# Tuning a minibinder against a bacterial SCP2 domain

The target is a bacterial SCP2 domain-containing protein, possibly one domain of a longer chain.

Target sequence: MSTFPSLDYVQALRAHCNSLEPFNKATEWADVNLVLTFGEKRFWLKVYRGQIIDVMEYLPMSNAFGYRVVVSGQEDAWRDLMSGTKSWALLSTGRITIDGDLLEANRIHEALCLLVESLADVPEEK

Its largely helical site faces a two-helix minibinder of 64 residues.

Starting binder: MSREELEIAEAFLLAEIQSNIDLIIDLVENKDTGDEEVQENIKSLIRSIPFLERELKEVREALQ

Modelled complex:
């Protein structure tokens, strides 16, 4: 069952984002790898030409995986996203942060907002 | 949200828009604009601005 935060949950998030036309359009040029940090757990995502094409749990010993952008937040911030809180509310107060290469982060900002707000549409399985 | 929280969000979104503009200017001034990678960087930064403007409008509507 997919519970937050698990690889199965992030795979469901990937499938949801890949079904969104605005996400496809916002990432149609993309060739970027990013890390999502859900409190203590980290996930690496590869975004390529309109799709999240790979996801895996990010472990420090797996540093062969390149990434340019890190999105971070504690579990309570991510659960507020699940409840429908807007991305700009969490970003503006630093409860969710986007770090890394400034150019890459700015180029993909809309896609990141769509991704984190998609938590409201991907429920945990009980 | 409180008015103070919305004002912080407004300032944040204005700063994000300005950051995109500053990066575009930097690329035009300091990189080879005949290079396809540079051109795509500029285009993607430009494409992000309407999204940020829509978010800014949402915040401003909540302030009024």
């Amino acid at each position: 069952m997919s519970t937050f935060p698990s690889l199965d949950y992030v795979q469901a998030l990937r499938a949801h984002c890949n079904s969104l036309e605005p996400f496809n359009k916002a990432t149609e040029w993309a060739d970027v790898n990013l890390v999502l940090t859900f409190g203590e757990k980290r996930f690496w995502l590869k975004v390529y030409r309109g799709q999240i094409i790979d996801v895996m749990e990010y472990l420090p010993m797996s540093n062969a995986f390149g990434y340019r952008v890190v999105v971070s937040g504690q579990e309570d911030a991510w659960r507020d996203l699940m409840s429908g809180t807007k991305s700009w509310a969490l970003l503006s107060t630093g409860r969710i942060t986007i770090d890394g290469d400034l150019l890459e982060a700015n180029r993909i900002h809309e896609a990141l907002c769509l991704l984190v707000e998609s938590l409201a549409d991907v429920p945990e399985e009980k | 949200m409180s008015r103070e929280e919305l004002e912080i969000a407004e300032a944040f979104l204005l700063a994000e828009i300005q950051s995109n503009i500053d990066l575009i200017i930097d690329l035009v001034e300091n990189k080879d604009t005949g290079d396809e990678e540079v051109q795509e960087n500029i285009k993607s930064l430009i494409r992000s601005i309407p999204f940020l403007e829509r978010e800014l409008k949402e915040v401003r509507e909540a302030l009024q």

The site includes a mostly nonpolar patch around target W88 and L91, and a stretch where target L102 and L103 adjoin the polar N106, R107 and H109. All structures and binding changes here come from computational prediction of each variant's interface, with nothing measured. Each candidate makes two replacements in the parent, the best binder so far.

## L to F at position 13, R to Q at position 54

Q: What do a larger hydrophobe and one less charge do?

A: Predicted binding is much weaker, with no reliable placement of the binder. The parent's L13 rests against target W88, while its R54 only grazes target E110. Phenylalanine may crowd the tryptophan, but its effect is not isolated.

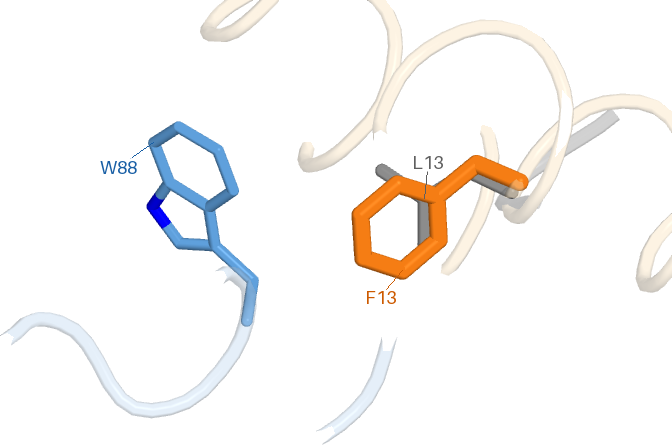
L to F at position 13 beside target W88, with the old side chain gray, the new orange and the target blue. Each close-up shows one of several predicted models, with close polar atoms joined by dashes; some don't hold up in repeat predictions, and the text doesn't count them.

## E to K at position 37, N to D at position 41

Q: How does rearranging charges on helix 2 fare?

A: It is expected to help, and this candidate becomes the parent. Binder D41 keeps asparagine's packing against target L103 and R107, but trades a hydrogen bond for a salt bridge with that arginine, a plausible benefit despite the nearby negative target E104. Neither residue at position 37 makes a lasting contact. Binder R47 also gains contacts with target K25, A26 and E110.

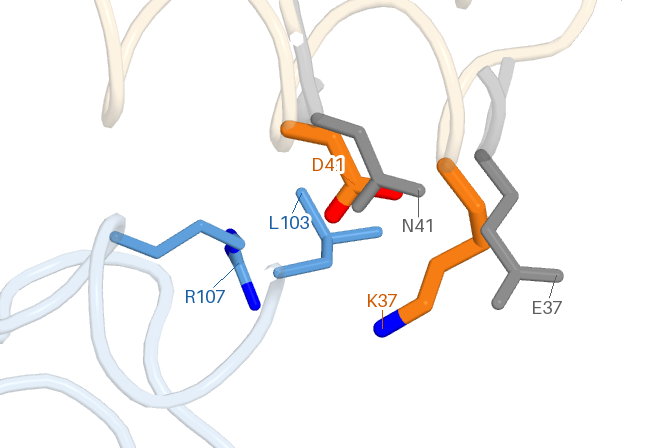
N to D at position 41 and E to K at position 37, with target L103 and R107.

## A to L at position 9, E to Q at position 55

Q: What happens when two neighbors of target W88 change?

A: The pair is expected to hurt greatly, leaving no dependable bound structure. Glutamine would remove a like-charge pairing with target E117, but leucine may not fit where the binder's small A9 meets the tryptophan.

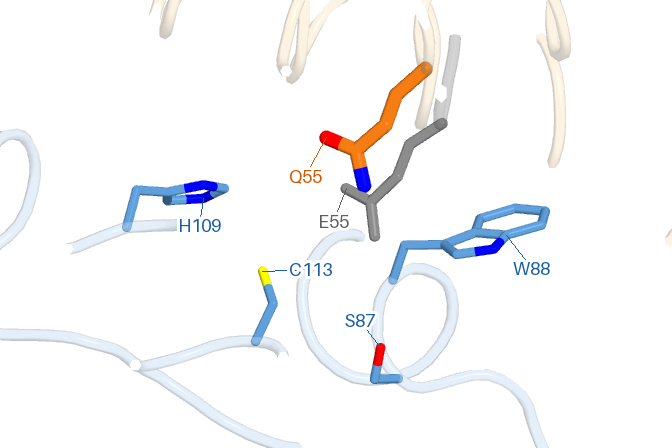
E to Q at position 55, with target S87, W88, H109 and C113.

## E to L at position 40, L to M at position 45

Q: Do leucine and methionine suit these helix 2 positions?

A: Predicted binding falls sharply, and the binder's placement becomes uncertain. The parent's E40 lies against target W29, and its L45 nestles among target L103, N106 and R107. Either fit could be disturbed.

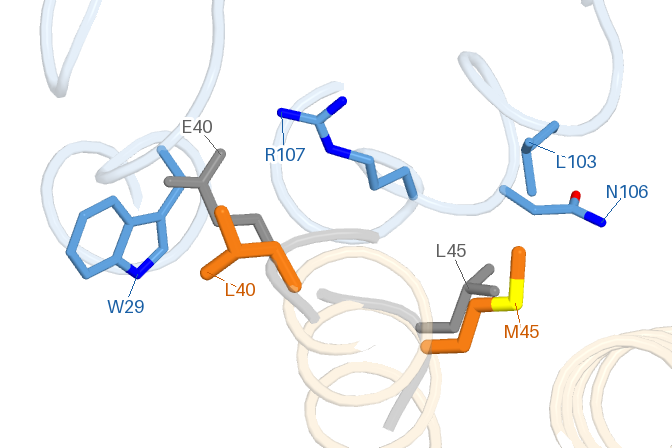
E to L at position 40 and L to M at position 45, with target W29, L103, N106 and R107.

## L to M at position 6, L to I at position 23

Q: Can similar hydrophobes replace two helix 1 leucines?

A: Predicted binding is far weaker. Binder M6 still meets target W88, and binder I23 keeps target L102 and N106 while adding L103. Binder L52 loses target H109, but these modest shifts hardly explain the drop.

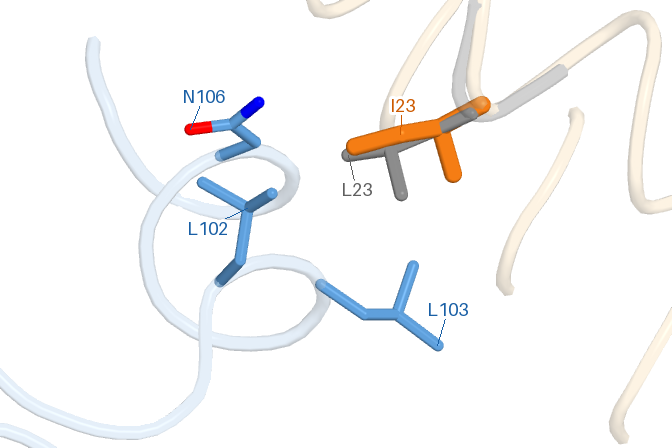
L to I at position 23, with target L102, L103 and N106.

## N to S at position 20, K to R at position 43

Q: What comes of one polar replacement on each helix?

A: Predicted binding is about the same, so the parent stays. Binder S20 loses asparagine's hydrogen bond to target N106, and binder R43 loses lysine's contact with target W29. Neither interaction appears essential.

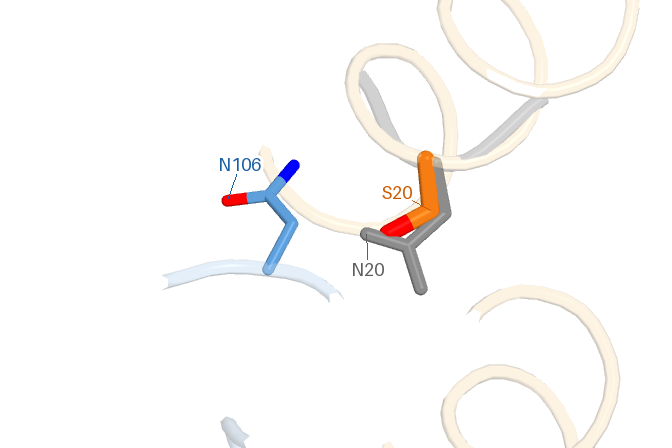
N to S at position 20, beside target N106.

## M to P at position 1, L to P at position 23

Q: How do prolines fare at the terminus and within helix 1?

A: They are expected to hurt badly. Binder P1 lets go of target W88 and A89, while binder P23 meets target L103 instead of L102 and N106. Binder S19 and N20 lose their side-chain hydrogen bonds to target N106, though S19 gains a backbone one. Proline may distort the helix.

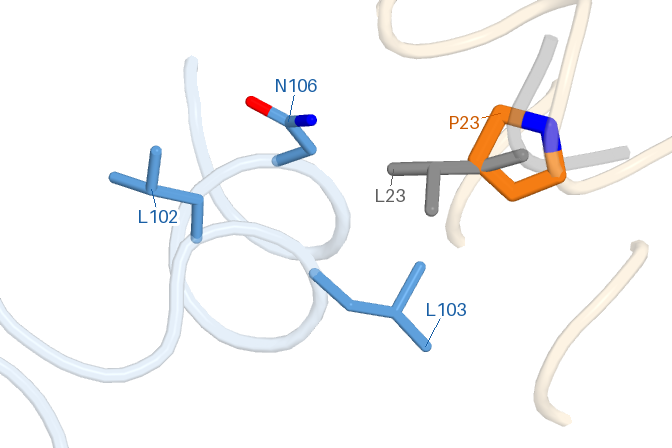
L to P at position 23, with target L102, L103 and N106.

## L to A at position 13, R to H at position 54

Q: What if both side chains get shorter?

A: Little change in binding is expected, and the parent is kept. Neither new residue touches the target consistently, so binder L13's contact with target W88 seems dispensable. Binder R47 shifts from target K25 and A26 toward E28 and W29.

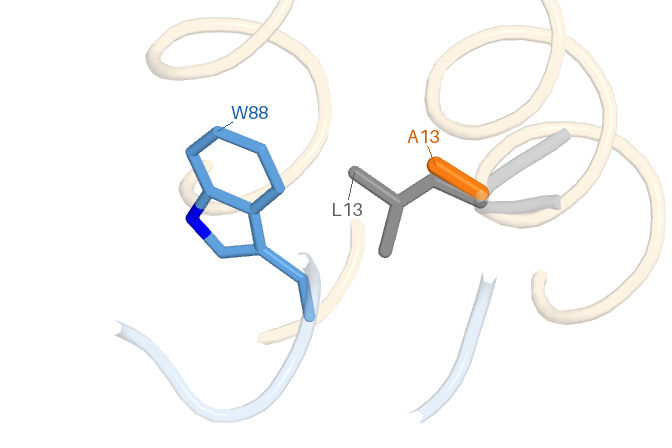
L to A at position 13, beside target W88.

## L to R at position 27, F to L at position 51

Q: What follows from adding a charge and removing a ring?

A: Much weaker binding is predicted, without a trustworthy complex. The parent's F51 covers target H109, E110 and C113, whereas its L27 only brushes target L103. Losing the broad ring is a plausible cause, though arginine may contribute.

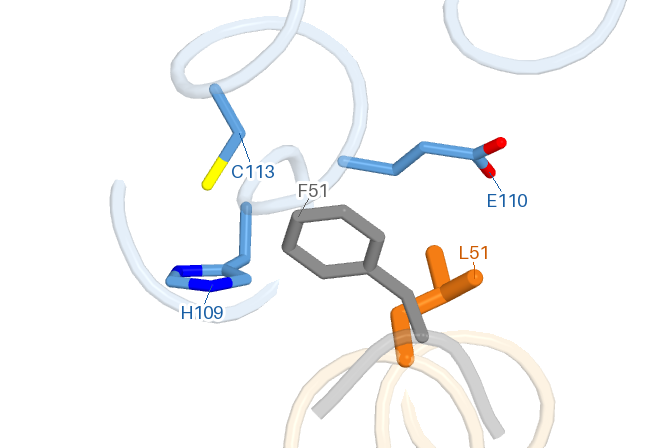
F to L at position 51, with target H109, E110 and C113.

## F to Y at position 12, P to R at position 50

Q: How do an added hydroxyl and an arginine fare?

A: Predicted binding drops steeply, and no clear binding arrangement emerges. The parent's F12 sits against target L91 and S92, while its P50 has no stable contact. These contacts do not settle which replacement matters.

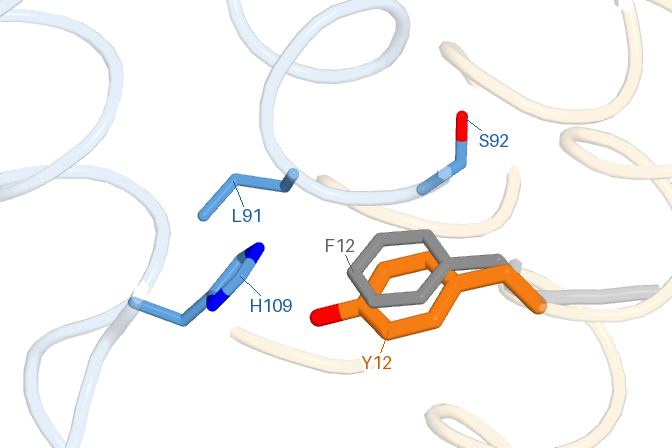
F to Y at position 12, overlaid on the parent's pose, with target L91, S92 and H109.

## F to W at position 12, E to M at position 16

Q: What does more nonpolar surface on helix 1 do?

A: Predicted binding is stronger, and both replacements carry forward. Binder W12 keeps target L91 and S92 and reaches H109. Binder M16 also packs against that histidine, which glutamate only skimmed, so fuller coverage may explain the gain. Binder R47 swaps its salt bridge from target E110 to E28.

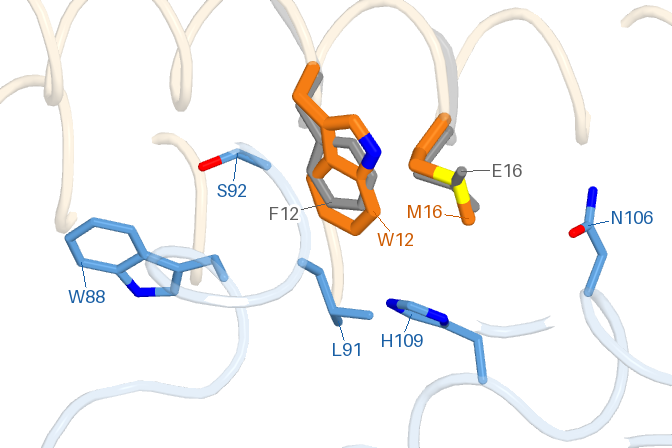
F to W at position 12 and E to M at position 16, with target W88, L91, S92, N106 and H109.

## L to K at position 45, R to K at position 47

Q: How does helix 2 take two lysines?

A: They are expected to hurt severely, and the binder cannot be placed reliably. Binder K45 would bring positive charge to leucine's seat beside target L103 and the positive R107, a likely mismatch. Replacing binder R47 might also disturb its salt bridge with target E28.

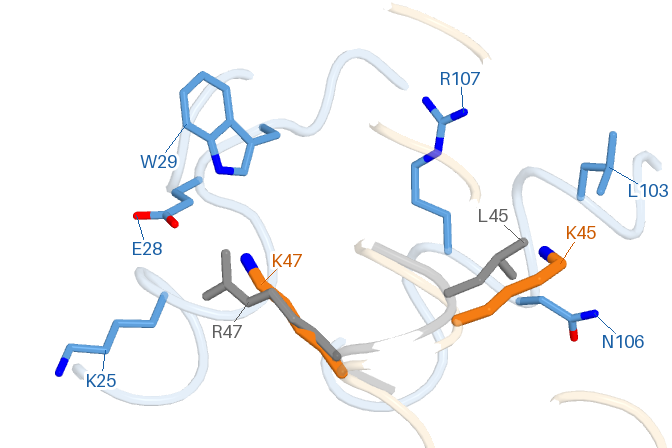
L to K at position 45 and R to K at position 47, with target K25, E28, L103 and R107.

## N to S at position 20, P to G at position 50

Q: What happens when serine is paired with glycine?

A: Stronger binding is predicted, making this the parent. Binder S20 gives up the hydrogen bond to target N106, and position 50 still lacks a regular partner. Elsewhere, binder L23 gains target L103, and binder R47 regains target A26 and E110. Removing proline may let helix 2 settle, though glycine is never tested alone.

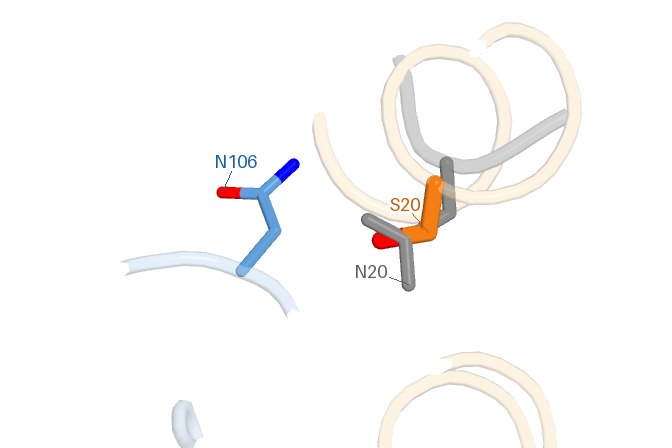
N to S at position 20, with target N106.

## M to Q at position 1, L to E at position 13

Q: Do polar residues here make a difference?

A: Predicted binding holds roughly level, and neither is adopted. Binder Q1 loosens methionine's contact with target W88 and A89, while binder E13, like the parent's leucine, hardly reaches that tryptophan. Binder W12 picks up target H109, perhaps compensating.

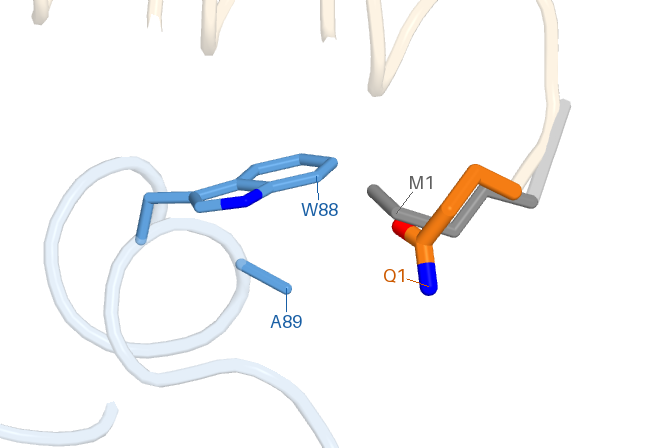
M to Q at position 1, with target W88 and A89.

## W to Y at position 12, S to G at position 44

Q: What if two contacting residues shrink?

A: No real change in binding is expected, so the parent remains. Binder Y12 keeps target L91 and S92 but loses W88, and binder G44 retains little of serine's contact with target R107. Tyrosine is tolerated here, hinting that its earlier setback involves arginine at position 50 or the different parent.

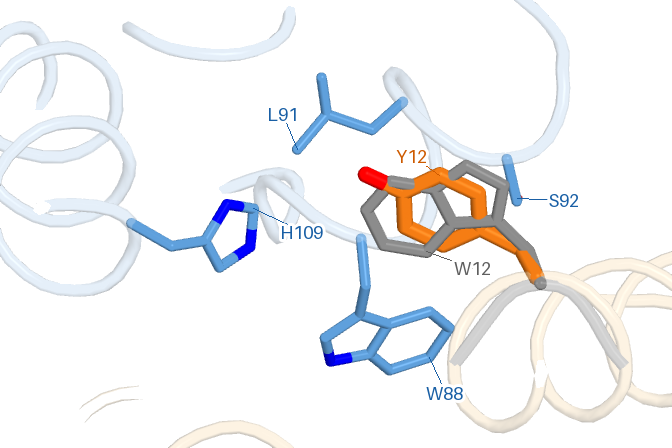
W to Y at position 12, with target W88, L91, S92 and H109.

## L to M at position 45, R to K at position 54

Q: How do two conservative replacements on helix 2 fare?

A: Predicted binding is weaker, and the parent stands. Binder M45 touches target L103, N106 and R107 as leucine does, while binder K54 loses a faint contact with target E110. Binder L27 takes over from L23 against target L103. Methionine may fit less snugly, though the contacts give no clear cause.

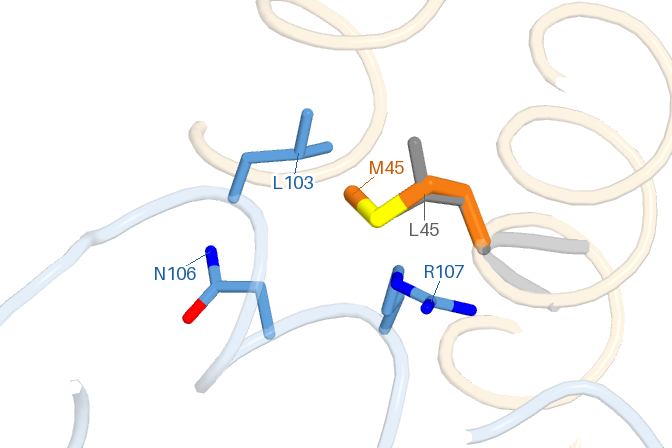
L to M at position 45, with target L103, N106 and R107.

## The resulting binder and what the target wants

The best design is predicted to bind far better than the start. It carries E to K at position 37, N to D at position 41, F to W at position 12, E to M at position 16, N to S at position 20 and P to G at position 50.

Final binder: MSREELEIAEAWLLAMIQSSIDLIIDLVENKDTGDEKVQEDIKSLIRSIGFLERELKEVREALQ

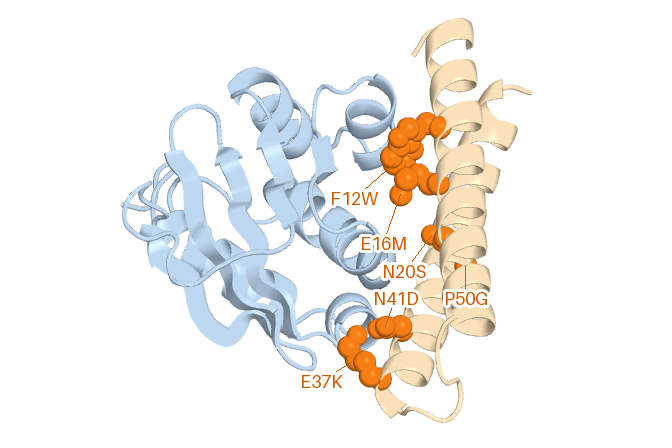
The final complex, with the target pale blue, the binder pale orange and replaced side chains as orange spheres.

On helix 1, the predictions favor an aromatic residue at position 12 against target L91 and S92, with tryptophan paired with methionine at position 16 beside target H109. They also favor keeping the binder's nonpolar L6 and small A9 against target W88, and binder L23 against target L102 and L103.

On helix 2, they favor aspartate at position 41 opposite target R107 (introduced with lysine at position 37), leucine at position 45, and phenylalanine at position 51 across target H109, E110 and C113. Binder positions 1, 20, 43 and 44 appear more forgiving.

Because replacements come in pairs, individual blame is tentative. Still, the predictions favor avoiding extra bulk at positions 9 and 13, proline or isoleucine at 23, methionine or lysine at 45, arginine at 50 and loss of the ring at 51.